# Minibinder substitutions against a Subtercola bulb-type lectin domain-containing protein

The target was a bulb-type lectin domain-containing protein from Subtercola.

Target sequence: MNKYQKLAALFLVTASIVGGGLLPQAANAEASDVLVGWGNGDYVEYLPGYERVGSNGAKFAFQTDGNVVLYSSAGRPVWQSRTYGRGASKLSLQLDGNIVVYRADNTPLWSAGVSKHFSGYWSLRLSGTGASPRMTETNESSGSTTHWRIP

Starting minibinder: EEEGETPEERVRRLEREAFRLIREYADQILAVLREHPSLESLDELFAALYRNVSEEDQGQYFVAHSFARRFLRENPELTRESLLRFLDRLA

Structure prediction before any mutation:
Amino acid sequence: MNKYQKLAALFLVTASIVGGGLLPQAANAEASDVLVGWGNGDYVEYLPGYERVGSNGAKFAFQTDGNVVLYSSAGRPVWQSRTYGRGASKLSLQLDGNIVVYRADNTPLWSAGVSKHFSGYWSLRLSGTGASPRMTETNESSGSTTHWRIP
Amino acid sequence: EEEGETPEERVRRLEREAFRLIREYADQILAVLREHPSLESLDELFAALYRNVSEEDQGQYFVAHSFARRFLRENPELTRESLLRFLDRLA
């Protein structure tokens, strides 16, 4: 498929996939799901209530209690930010590659503690099996170099 | 450097490719954005897209994803004129 066909088809196909294409998979299936890509003037800001279920059945959530949690497919937390009950209002995936939980007044409550002075594109992936999920942040501009990971 | 393309050169190439296609298919892209006007819905759409694209083709879609998110965040009107003006600002 040439470039024109790929881009046009993907935009048209993605319009038809919405709502059905995110069903959980078997707990032991390996996943490699790109949840979001950002960079070069774009940043990502999630509000409490955001969640994503990977193809392996694991879940990444910025909860209404303010905690950020990665759950196994069985519902067991495998990693958390421990930001519950502290007024967390934003989960930010930043241009410098850092990941930060902020209050509305921009007081940081938790951060991954990583940053680079480097423009480009980043991705956040949910991977691993449903029983043992992982998440990684990758700099896609430098050959997919892992920048941060959990657990 | 064994690969011959720096990270900066790669970014510029991916942006040129993505922006050219966004300009060429502007009406189709706007139709999709009008159906997915929230960042959450857009991110779900792109997540589905990535599952249907080989890893070697994903680079253009990181650029398109970032563009679409930024466009929706910064532009209240989803028109051909606003999209093309926004593309020109990023060039």

All structures below, and every gain, loss or tie, were computed rather than measured.

## The loop before helix 3 and the patch around target Y121

The first design put S54P into the starting binder, in the loop between helices 2 and 3, where S54 had no lasting contact with the target. For this variant, predicted binding stayed about the same. The proline did not engage the target either. The starting binder remained the template, meaning the best design so far and the basis for the next substitution.

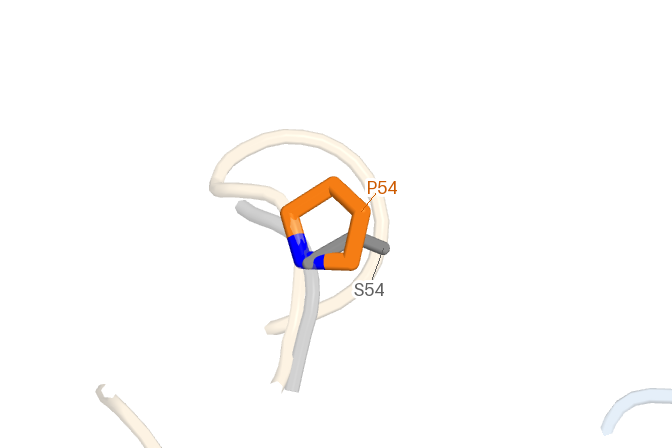
S54P, with the old side chain in gray and the new one in orange; target residues, blue in close-ups, are too distant to appear here. These views use one predicted model apiece and draw its polar contacts as dashes; a bond that most other predictions lack is treated as absent in the text.

E15Y replaced a helix 1 glutamate that hydrogen-bonded to target N40 and Y121 and lay against the Y121 ring. Here computed binding went down sharply, and the template stood. The variant could not be placed reliably on the target. A bulky tyrosine presumably could not reproduce the carboxylate's hydrogen bonds in that space.

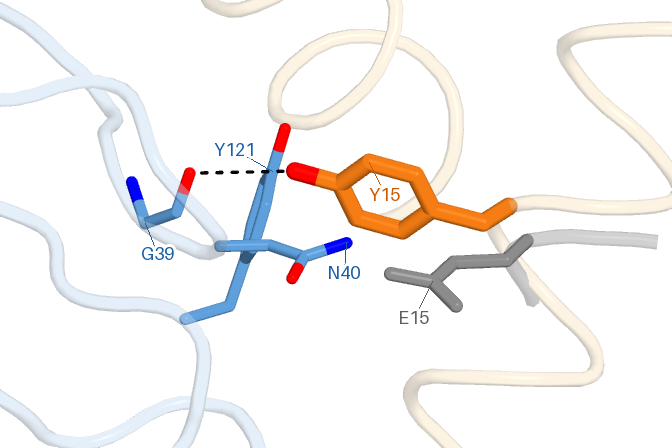
E15Y beside target G39, N40 and Y121.

In helix 3, S66Y replaced a serine that nestled against target W38 and Y121 and hydrogen-bonded to the target's G39 backbone. The prediction was that S66Y weakened binding, so it was dropped. No dependable bound arrangement emerged, and my reading is that a site suited to serine had no room for a ring.

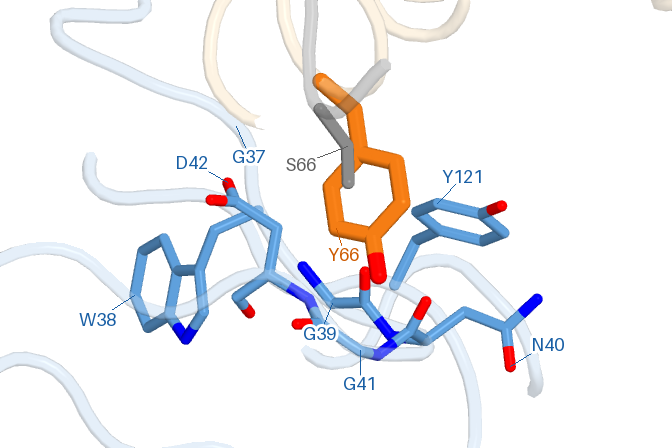
The S66Y variant laid onto the template's pose, with target G37 through D42 and Y121.

## Helix 2 and the target's V36–G37 strand

S41A changed a helix 2 serine that made no consistent target contact. The variant's modelled affinity was higher than the template's, and it became the new template. A41 also stayed off the target, but contacts changed along helix 1. Binder E8 met target F118, binder E17 hydrogen-bonded to target Y4, and binder R13 came near the like-charged target K3, while binder R10 lost its bond to the target's E140 backbone. Alanine favors helices more than serine does, so a steadier helix 2 is a plausible cause.

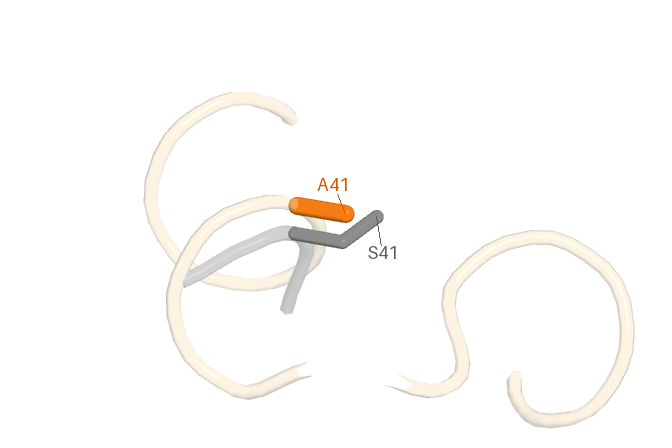
S41A, with no target residue near enough to draw.

H65G removed a helix 3 side chain that rested on target V36 and hydrogen-bonded to the backbone of target G37. It rendered the binder less potent in the prediction and was not kept. Glycine held neither contact, and the binder shifted, giving up the helix 1 contacts that had come with S41A. Binder R10 now reached target E140 and S141, and binder D43 bonded to target Y46. Losing the anchor on G37 probably mattered, and glycine may also have loosened the helix.

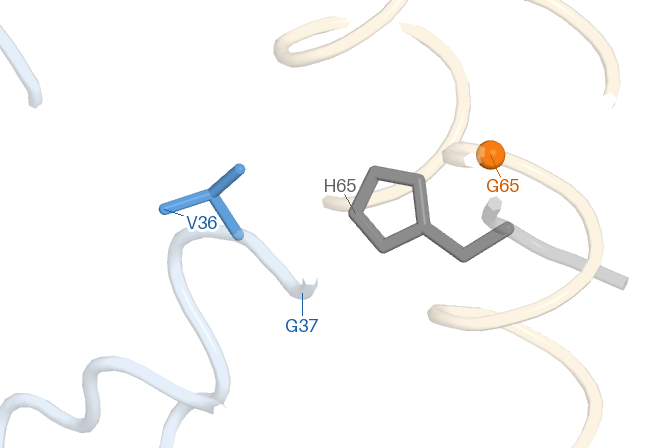
H65G next to target V36 and G37.

## Helix 1 and the loop before helix 3

E17F replaced the helix 1 glutamate that leaned on target Y4 and hydrogen-bonded to it. For this variant, computed binding deteriorated, leaving the template unchanged. The phenylalanine touched target Y4 and L7, but the hydrogen bond was gone and binder L21 no longer reached Y4. The added nonpolar contact apparently did not repay those losses.

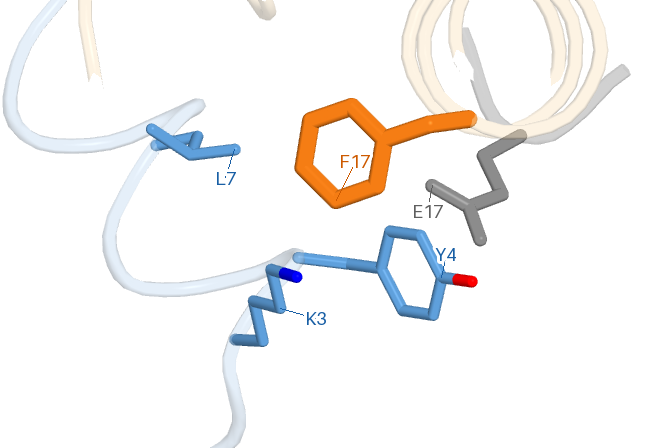
E17F with target K3, Y4 and L7.

V11L lengthened a helix 1 side chain that sat against target Y121. Predicted binding went down, so valine stayed. Leucine still touched Y121, but binder E8, L45 and L49 parted from target F118, V18 and T14, respectively. The extra bulk may have spoiled the fit farther along the interface.

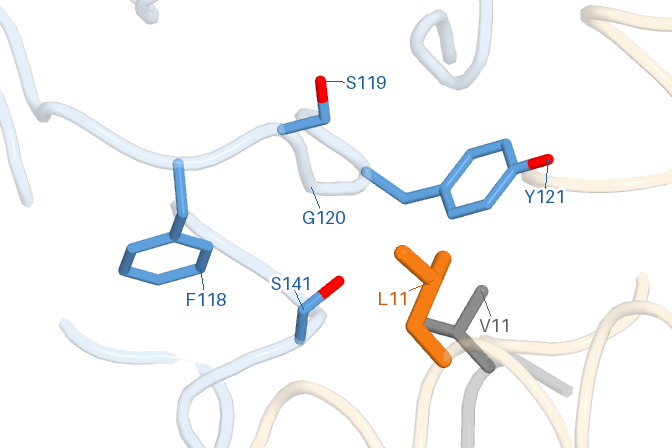
V11L among target F118, S119, G120, Y121 and S141.

S54P was then made in the template carrying S41A, where the loop serine again had no regular partner on the target. By the calculation, it strengthened binding, and this design became the template. P54 made no lasting contact itself. Elsewhere, binder H65 settled against target G37, binder R13 moved away from target K3, and binder Q60 left target L7. A stiffer loop and less charge repulsion could have helped, though the contacts do not settle why the same substitution was neutral earlier.

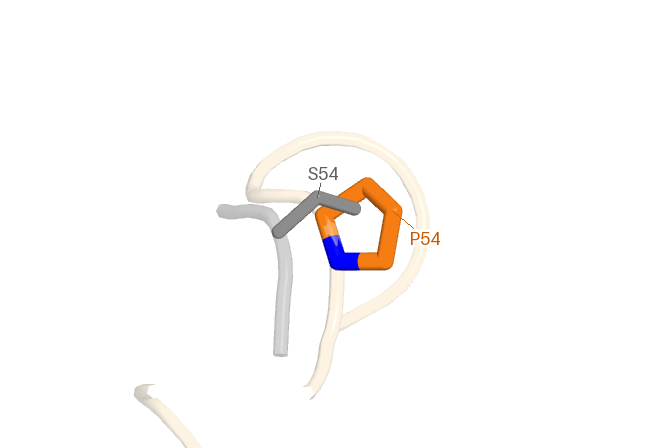
S54P in the S41A background, with no target residue in drawing range.

R10K swapped one positive residue for another in helix 1, where the arginine lay against target G143. The variant's expected affinity was lower than the template's, and it was set aside. Lysine found no stable contact, which suggests that arginine's reach and flat guanidinium group counted for more than charge alone.

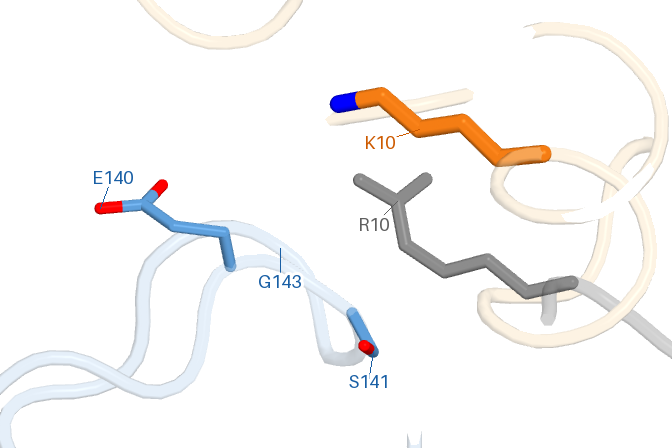
R10K near target E140, S141 and G143.

Farther along helix 1, V32I added a methylene to a residue touching target F11. It made the binder less potent as modelled and was not carried forward. Isoleucine kept F11 and also reached target L12 and A15. The contacts do not explain the decline, but they show that touching more of the target was not enough.

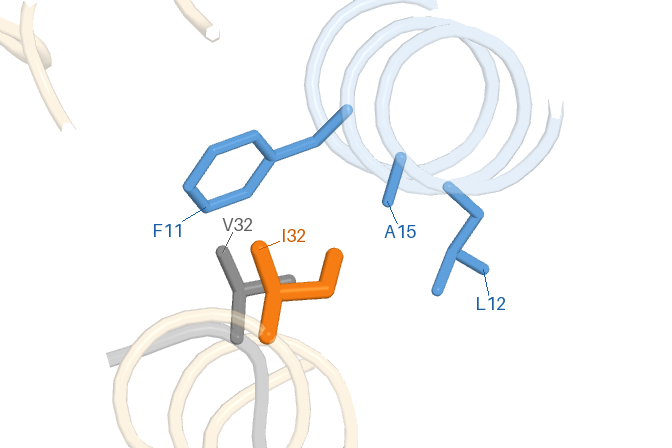
V32I against target F11, L12 and A15.

## Helix 3 along target V36 to D42

H65D replaced the histidine that now rested on target V36 and G37 and hydrogen-bonded to the G37 backbone. For this variant, predicted binding persisted about unchanged, and the template kept its histidine. Aspartate lost V36 but still touched G37 and bonded to its backbone. Binder R69 traded its own V36 contact for a bond to that backbone, binder S66 reached target D42, and binder E44 left target R52. The polar link to G37 therefore seemed more important than the ring.

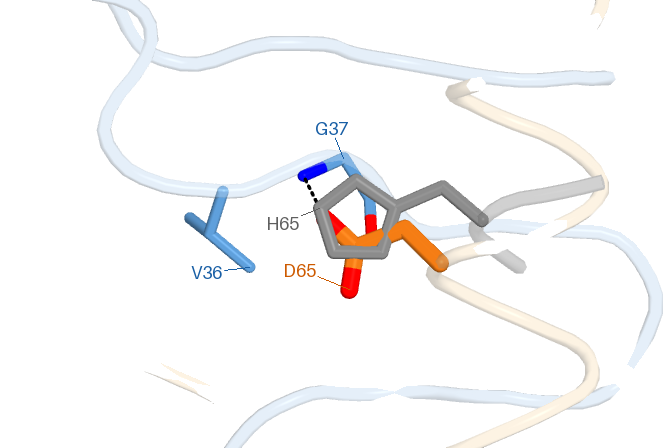
H65D next to target V36 and G37.

H65T put a short, branched side chain in place of the same histidine on target V36 and G37. Computed binding went down steeply, and the design was discarded. Threonine had no steady hold on the target, and the binder moved. Binder V11 lost target Y121 and S141, and binder E15 lost its bond to target N40, while binder E40, D43 and E55 picked up target Y50, Y46 and S32, respectively. Like glycine, and unlike aspartate, threonine failed to keep the G37 bond, which probably helped hold the binder in register.

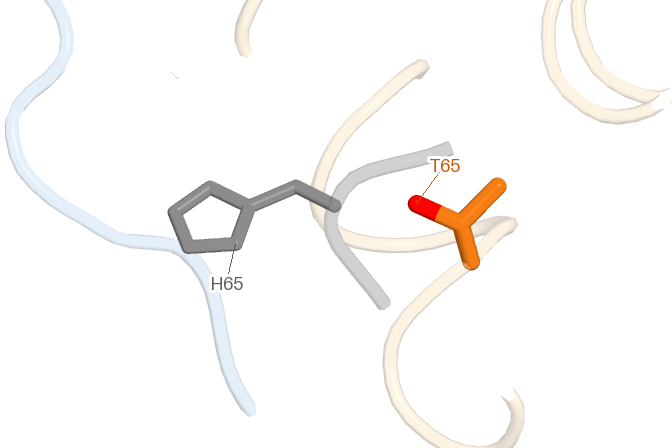
H65T, with the old binder laid onto the new pose and no target residue close enough to show.

R70E reversed the charge of a helix 3 arginine that bonded to the backbone of target N40 and lay against target G41. The estimate was that it greatly weakened binding, so the template was retained. No trustworthy placement was found for the variant. Glutamate cannot donate arginine's hydrogen bond, and it was probably repelled by nearby target D42.

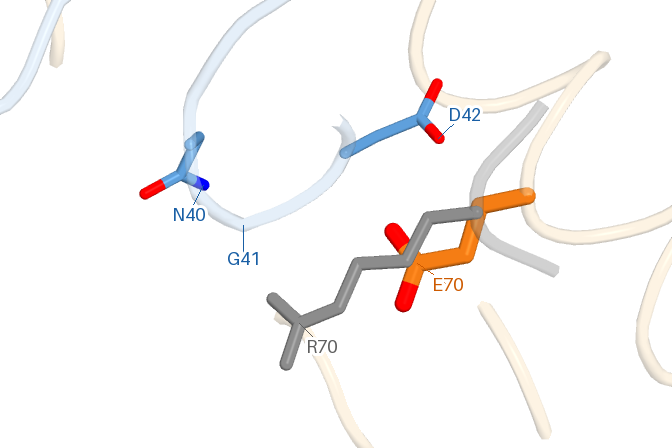
R70E facing target N40, G41 and D42.

R70L exchanged that same arginine, with its contacts to target N40 and G41, for a nonpolar residue. Modelled affinity was lower than the template's, and arginine stayed. Leucine touched target D42 but made no bond to N40. Binder R73 gained a bond to the target's Y43 backbone, and binder E44 lost target R52. The milder penalty than with glutamate fits a lost hydrogen bond without added repulsion.

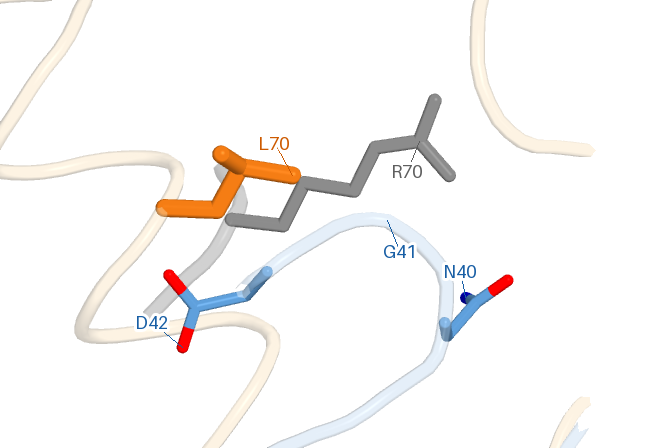
R70L facing target N40, G41 and D42.

S66Y was made in the template carrying S41A and S54P, where serine still sat against target W38 and Y121 and bonded to the target's G39 backbone. It rendered the binder far less potent in the prediction and was again left out. As before, the binding mode was uncertain, consistent with tyrosine crowding this site in either background.

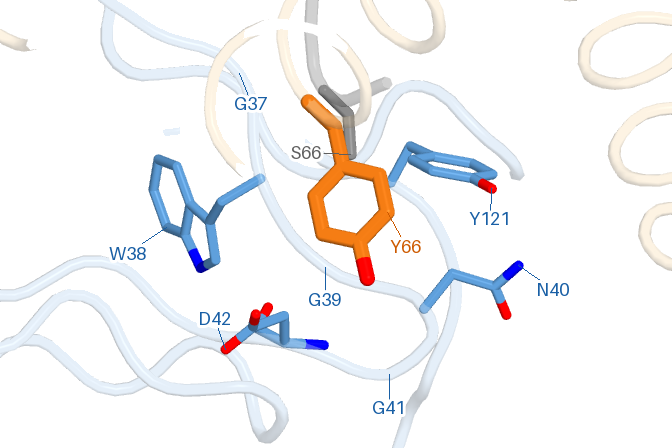
S66Y with target G37 through D42 and Y121.

## Helix 2 and the target helix around F11

L45F enlarged a helix 2 leucine that touched target T14. For this variant, predicted binding improved, and it became the template. The binder repositioned, with F45 against target F11 and binder F62 reaching target G37. Binder E44, L49 and R70 let go of target R52, L10 and G41, respectively. Pairing the two aromatic rings may have favored this seating, although its effect cannot be separated from the wider shift.

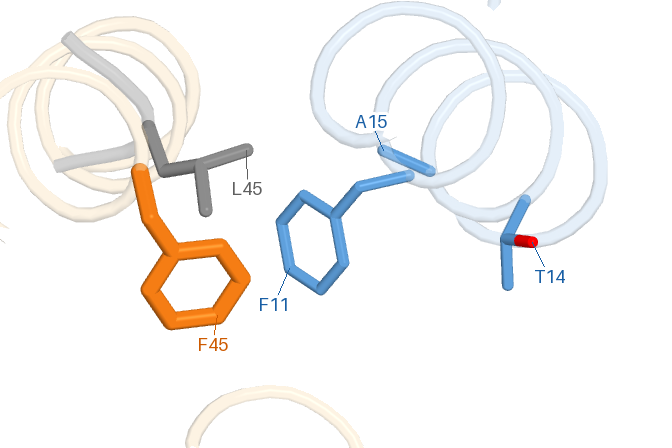
L45F with target F11, T14 and A15.

## The whole interface

The best design overall carried S41A, L45F and S54P. It was predicted to bind far better than the starting binder, with a confidently modelled interface.

Final sequence: EEEGETPEERVRRLEREAFRLIREYADQILAVLREHPSLEALDEFFAALYRNVPEEDQGQYFVAHSFARRFLRENPELTRESLLRFLDRLA

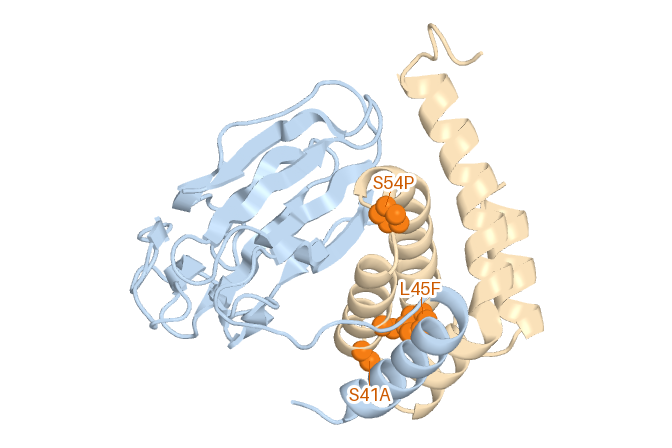
The final complex, with the target in pale blue, the binder in pale orange and the S41A, L45F and S54P side chains as orange spheres.

The predictions favored an interface carried largely by binder helix 3. That meant an aromatic F62 against target V34, G37, S123 and E140, histidine or aspartate at binder position 65 to bond to the G37 backbone, and a small serine at 66 beside target W38 and Y121. Binder R69 and R73 formed salt bridges with target D42, while binder R70 bonded to the target's N40 backbone. Near the start of that helix, binder E55 and Q58 engaged target R125.

On binder helix 1, the predictions favored arginine at 10 by the target's E140–G143 loop, compact valines at 11 and 32, glutamate at 15 to bond to target Y121, and glutamate over phenylalanine at 17. Target F11 was met by the hydrophobic side chains of binder Y25, F45 and L49. Away from the contact surface, alanine was preferred at binder position 41, as was proline at 54 once that alanine was present. The things most clearly to avoid in the binder were tyrosine at 15 or 66, threonine at 65, and a negative charge at 70.